Q: A phenylalanine on a strand of an archaeal HesA/MoeB/ThiF family protein lies amid the site this nanobody covers.

The target is: MDLSVSEKERYDRQMRISGWGEEGQKKLKQSKVVVMGMGGLGCPASIYLAAAGVGNLVLVDKESSELSNLNRQILHWQKDLGRPKVLSAKEKIEELNSEIKVEAIKTEINEKNIEELVSGATVILDAMDNFRVRFLINRVCVEKTIPFVHAGIYGFQGQMTTIFPGKGPCLRCIFPQTPPETERFPVAGVTPGILGVLQATEVIKLIVGLGEPLIGKILFFDGEDMTFITCEVPRNPDCIICKKV

The starting nanobody, numbered sequentially, is: QVQLVESGGGVVQTGDSLMLSCTVSGHISDYSISGWFRQTPRKQREFVAAITWDGTLKIYGNSVKGRFTVSRDNAKNMVYLRMNSLKPEDTAVYFCAVLDDGNLGRLFGRRYDYWGQGTQVTVSS

Backbone model:
């Protein structure tokens, strides 16, 4: 699938990066990325994946936008209050880049639909805010050998890692026990803005084949100190998910 | 009431090793995270190390990575910091801390729920 003249112009600056080129851009054009969650992480991640030319974006979220979202969910504006988040986001993404395909799916992610939702995906972007769905994504992606980029945030802090089945630990290796859920946790809007863009960076690196993805590593961010720490994490030999594969 | 008490501080020479201990008393959750921080006068507390309750994840600050090791003994309610190849810049008051909600996003931050009183480590040239 060749790049058009307009696509070469749109993506010129990134294609100049050594190791990206037209070949890297064609990989992005042919790719399918499923963004699970269209909140504080999903909004900045999806808009930058669209700007980069990810050819097929699938946006998944069960909710409609609320006033309390507007400190961080930057694709949902005052006029979008009460609208499905996925439709609100799809419209802005299509206005930004008309050369990609965007699919909006308003649904609750669960065991009945997760396999269909990830079907044919090149990479999953885990922008969820609850552990139950995060571990469901982990199990299905490991079973189907689909890489995904995980992130979580709290206040001014966050962490992220890239799960590449067969090459490193899965999310269950890192978290043998599921942490308790917290509703309405504190969050400065800039925190998911930063982490969501970093998730998009990982997705692009995976698809283009550049740099060093966070496989077997967790990146921790503290916005109060402007500190990043990377920690290496081995596979857990007793992992109930990875042990079976 | 949760209390943390550090011990093992002292005066050592450059290149020496030292082990700090932290005794944790009171009720804390099975998913708590224990951390070590340090502070010199007029500076903010610096993250040193953290360990999850089950010991599967250990995180180190960039200035101590490769030299320090964090560990825990849940049967004794103890958390340890083994400090090798000590340098004068490691001189500080070292604090034990506990994060009692299991939130990995807070793992290396300065806003842990419980703090000890600190123990002085001084590394001479």

How are candidates judged?

A: Each is compared with the template, the best design so far. All structures and outcomes come from prediction, and real binding may differ. That phenylalanine is target Phe220, initially touched by binder Ile59, Leu107 and Phe108.

Q: In the binder's CDR3, is Leu104 to Ile with Phe108 to Glu predicted to be better, worse or the same?

A: Worse. Phe108 lies against target Phe220, Phe221, Asp222 and Ile229. Glutamate makes a backbone hydrogen bond to Gln157 but leaves the aromatic rings and approaches Asp222, which probably repels it. Ile104 keeps target Phe175 but loses Gln159.

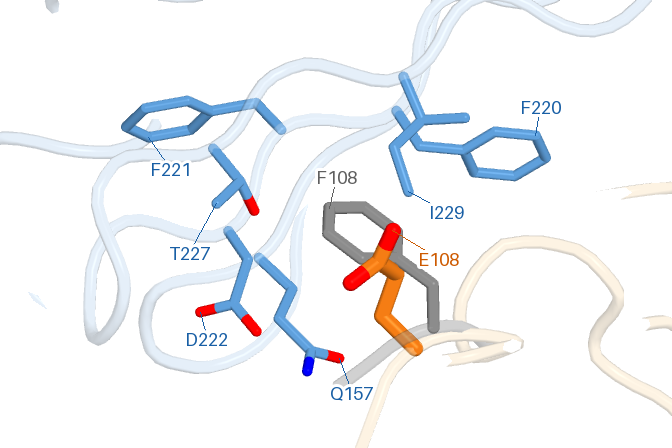
Phe108 to Glu near target Phe220 and Asp222, with the old side chain gray, the new orange and the target blue. Throughout, dashed lines are the polar contacts of just the one model drawn; the text counts only contacts that most of the models share.

Q: Would Tyr31 to Arg in CDR1, with Asn103 to Arg and Gly109 to Ala in CDR3, outcompete the template?

A: No, it would plausibly lose badly. Tyr31 rests on target Pro180, while the other two only graze Tyr154 and Gln157. The candidate cannot be placed reliably, leaving the cause unclear.

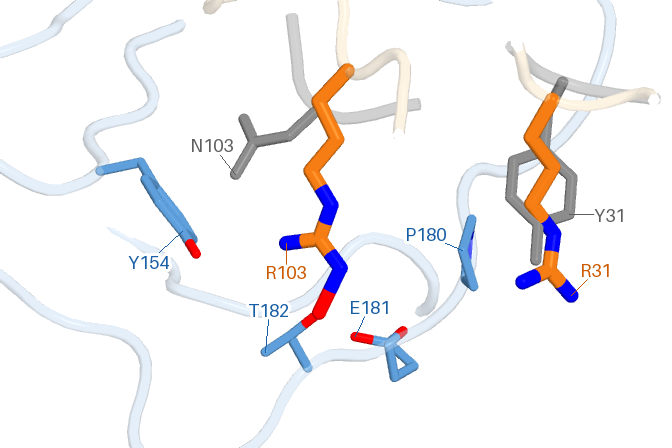
Tyr31 to Arg and Asn103 to Arg near target Pro180 and Tyr154.

Q: With Leu107 to Ile in CDR3, is the modelled complex more or less stable?

A: About equally stable. Both isomers meet target Phe220, which seems to tolerate either branching, though binder Leu57 loses Ile218.

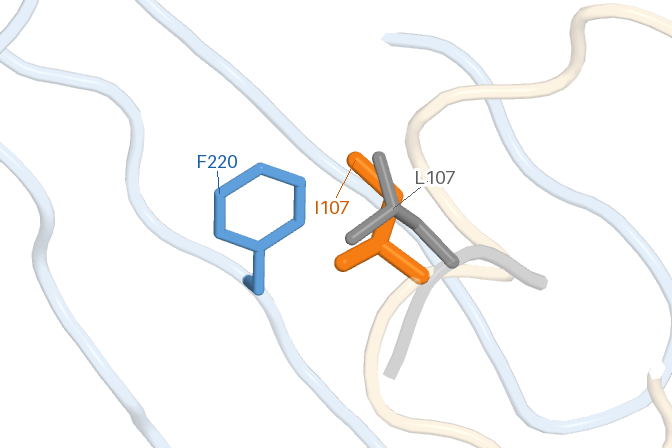
Leu107 to Ile beside target Phe220.

Q: Does Thr56 to Val in CDR2, with Phe108 to Leu, make a stronger or weaker binder?

A: Stronger, by prediction, and this becomes the template. Leucine keeps phenylalanine's partners, so a ring appears unnecessary. Position 56 stays peripheral, brushing target Cys173 instead of Pro176. Neither swap can be credited alone.

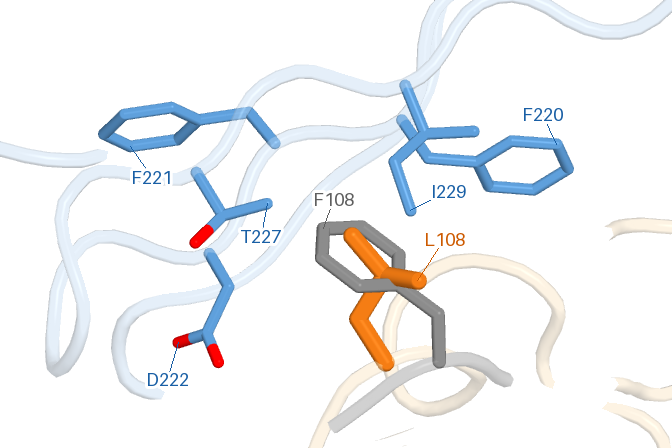
Phe108 to Leu among target Phe220, Phe221, Asp222 and Ile229.

Q: Should I expect a boost from Tyr31 to Phe with Leu108 to Phe?

A: No, expect no change. Phe31 adds target Gln177 and Thr178 to tyrosine's Pro179 and Pro180, and Phe108 adds Thr227. Losses elsewhere, including binder Leu107's contact with Phe220, may offset this.

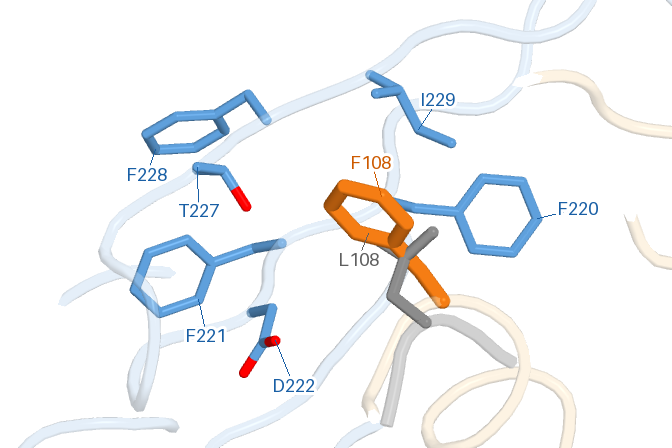
Leu108 to Phe near target Phe220, Thr227 and Ile229.

Q: Which way, if any, does Tyr31 to Ile move predicted binding?

A: It stays put. Isoleucine keeps target Pro180 and trades Pro179 for Gln177, suggesting this loop needs no aromatic partner.

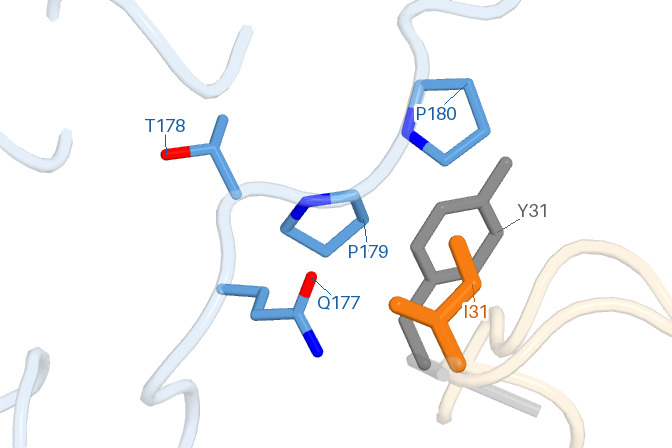
Tyr31 to Ile beside target Gln177 through Pro180.

Q: Is Tyr31 to Asp, with Arg111 to Glu in CDR3, better, worse or the same?

A: Predicted to be about the same. Asp31 leaves the target prolines for Gln177, and Glu111 gives up arginine's salt bridge with Glu224. Those contacts may be dispensable, or new backbone hydrogen bonds from binder Leu108 and Gly109 to Gln157 may compensate.

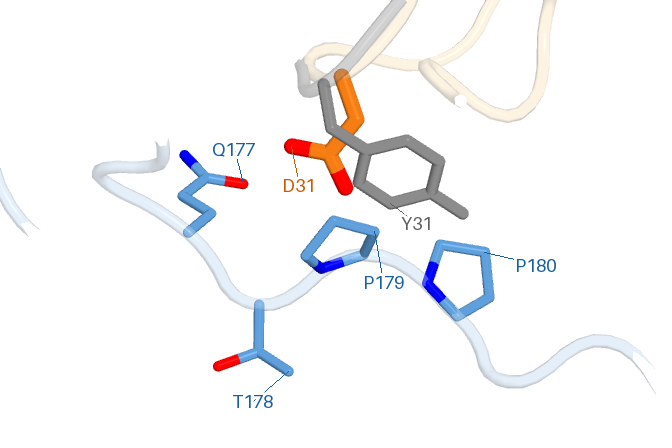
Tyr31 to Asp near target Gln177, Pro179 and Pro180.

Q: Would Leu57 to Arg in CDR2, with Leu104 to Ser, outcompete the template?

A: No, it is predicted to fall far behind. Leu57 sits against target Ile218 and Val233, and Leu104 against Gln159 and Phe175. No trustworthy complex emerges, but charged and polar replacements probably suit these largely greasy patches poorly.

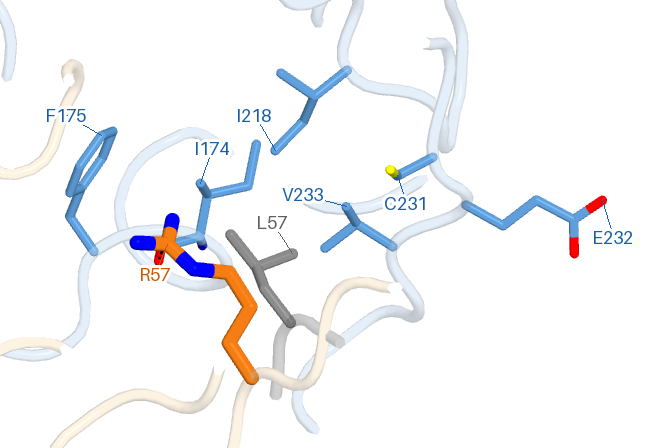
Leu57 to Arg near target Ile218 and Val233.

Q: What do Leu104 to Met, Arg106 to Asp and Leu108 to His, all in CDR3, do to stability?

A: The complex is expected to be much less stable. The swaps alter the partners of target Phe175, Tyr154 and Phe220, respectively. The new arrangement is too uncertain to read, though shortening the arginine or making position 108 polar could each cost packing.

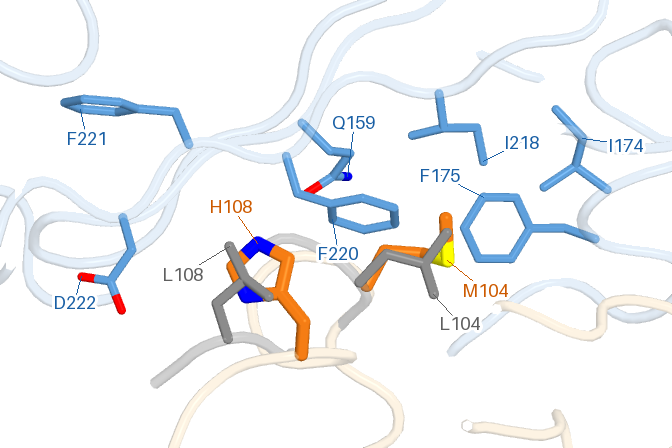
Leu108 to His and Leu104 to Met near target Phe220 and Phe175.

Q: Is Ile59 to Phe in CDR2, with Gly102 to Asp and Gly105 to Phe in CDR3, stronger or weaker?

A: Weaker, as modelled. Phe59 keeps target Phe220 and Cys231, and position 102 remains marginal. Phe105 replaces glycine's backbone hydrogen bond to Gln159 with contacts spanning Phe131, Gly152 to Tyr154, and Gln159. Yet binder Tyr31 loses Pro180 and Leu57 loses Ile218, so added bulk may shift the nanobody.

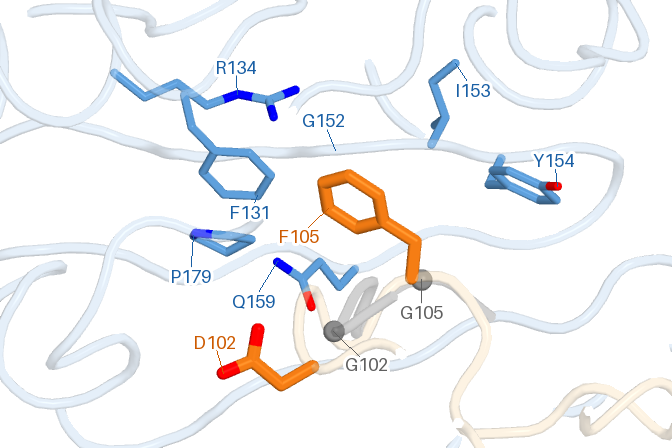
Gly105 to Phe and Gly102 to Asp near target Phe131, Tyr154 and Pro179.

Q: Should Leu57 to Phe, Ile59 to Leu and Leu108 to Ala boost binding?

A: No, expect a steep decline. Phe57 adds target Phe220 and Cys231, and Leu59 adds Ile229, but Ala108 hardly reaches leucine's former partners. An underfilled patch is a plausible cause, though not isolated here.

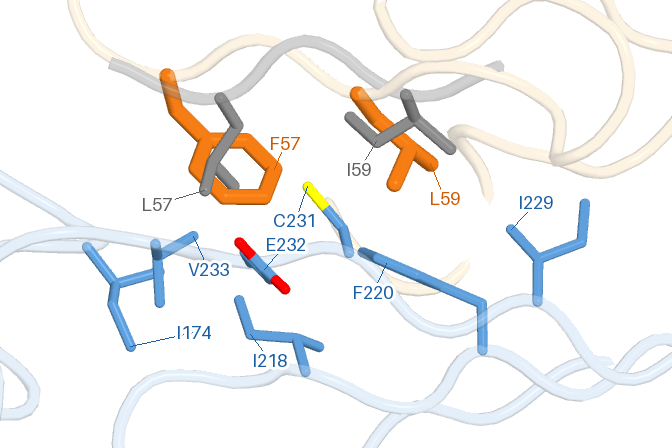
Leu57 to Phe and Ile59 to Leu near target Ile218, Phe220 and Cys231.

Q: In what direction does Gly109 to Ser move predicted binding?

A: Neither up nor down. Glycine skims target Gln157 and Asp222, and serine only Gln157, so the hydroxyl apparently adds little.

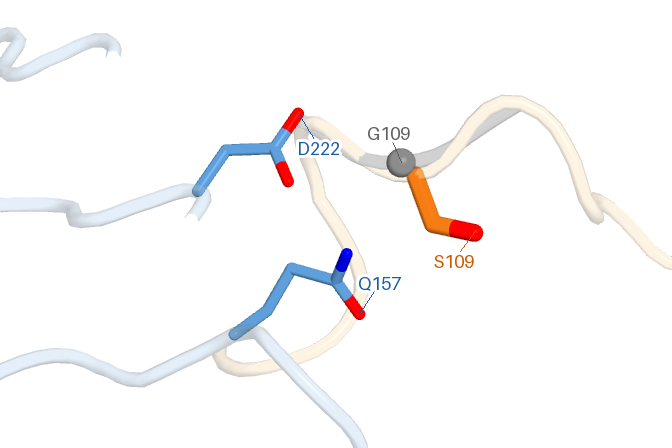
Gly109 to Ser near target Gln157 and Asp222.

Q: Is Gly105 to Ala better, worse or the same?

A: Better, in the prediction, making it the new template. Glycine's hydrogen bond to target Gln159 gives way to a backbone-to-backbone bond with Gly158, and alanine nestles against Ile153 and Gly158. Binder Leu104 also reaches Phe220. A methyl probably fills a small space without crowding it.

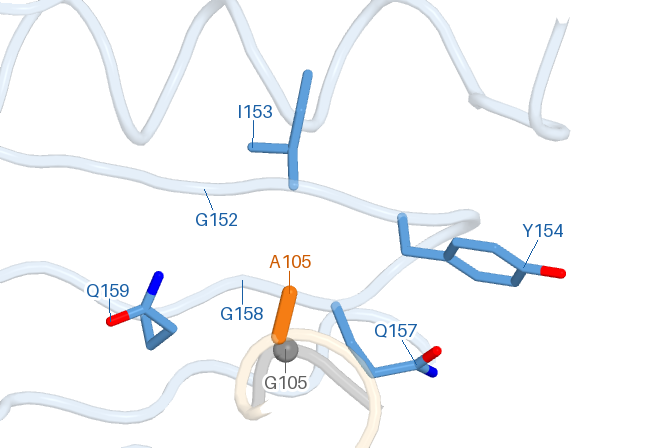
Gly105 to Ala beside target Ile153, Gly158 and Gln159.

Q: Would Leu57 to Ile, Leu107 to Val and Arg111 to Glu outcompete the template?

A: Yes, plausibly, and all three are kept. Ile57 retains target Val233 and trades Ile218 for Ile174, while Val107 still meets Phe220. Glu111 loses the Glu224 salt bridge and Ala105 its Gly158 hydrogen bond, but binder Arg110 gains a bridge to Asp222 and Asp101 touches Pro180. The credit cannot be divided.

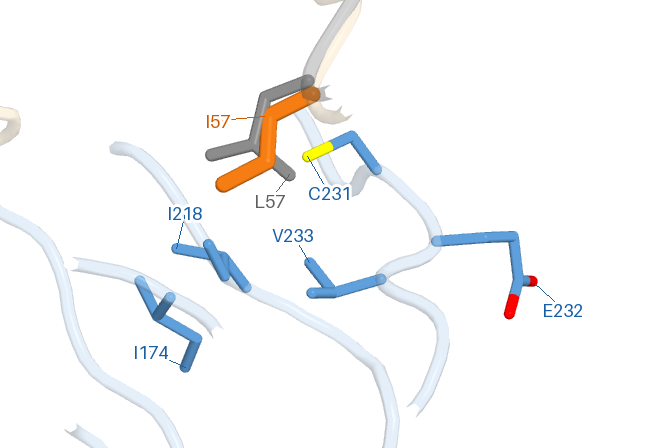
Leu57 to Ile near target Ile174, Ile218 and Val233.

Q: Which design is best overall?

A: That one, predicted to bind far better than the start, with a confidently modelled interface. It carries Val56, Ile57, Ala105, Val107, Leu108 and Glu111.

Its sequence is: QVQLVESGGGVVQTGDSLMLSCTVSGHISDYSISGWFRQTPRKQREFVAAITWDGVIKIYGNSVKGRFTVSRDNAKNMVYLRMNSLKPEDTAVYFCAVLDDGNLARVLGREYDYWGQGTQVTVSS

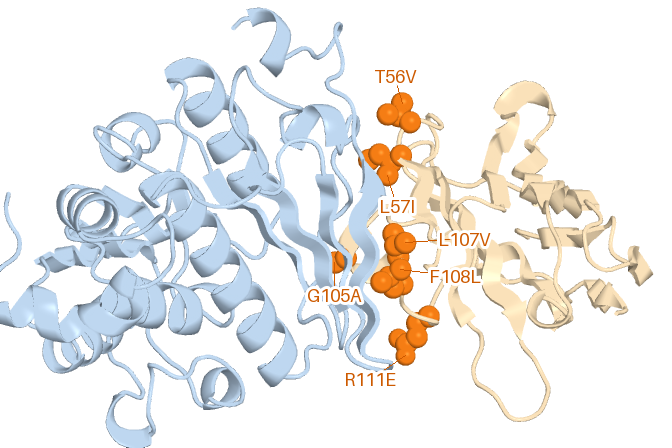
The final complex, target pale blue and binder pale orange, with changed side chains as orange spheres.

Q: What does this target want from a binder?

A: The predictions favor aliphatic side chains around target Phe220, supplied by binder Ile59, Leu104, Val107 and Leu108, with Ile57 against Ile174 and Val233. Alanine at 105 is the one gain traced to a single swap. Binder Arg106 lies on Tyr154, Arg110 pairs with acidic Asp222, Glu224 and Asp225, and framework Phe47, Asn62 and Lys65 hold the strand from Phe228 to Thr230. Position 31 accepts several chemistries, and 111 need not be positive.

Judging only from combined swaps, the predictions disfavor polar or tiny residues at 108, arginine at 57, serine at 104 and a bulky ring at 105.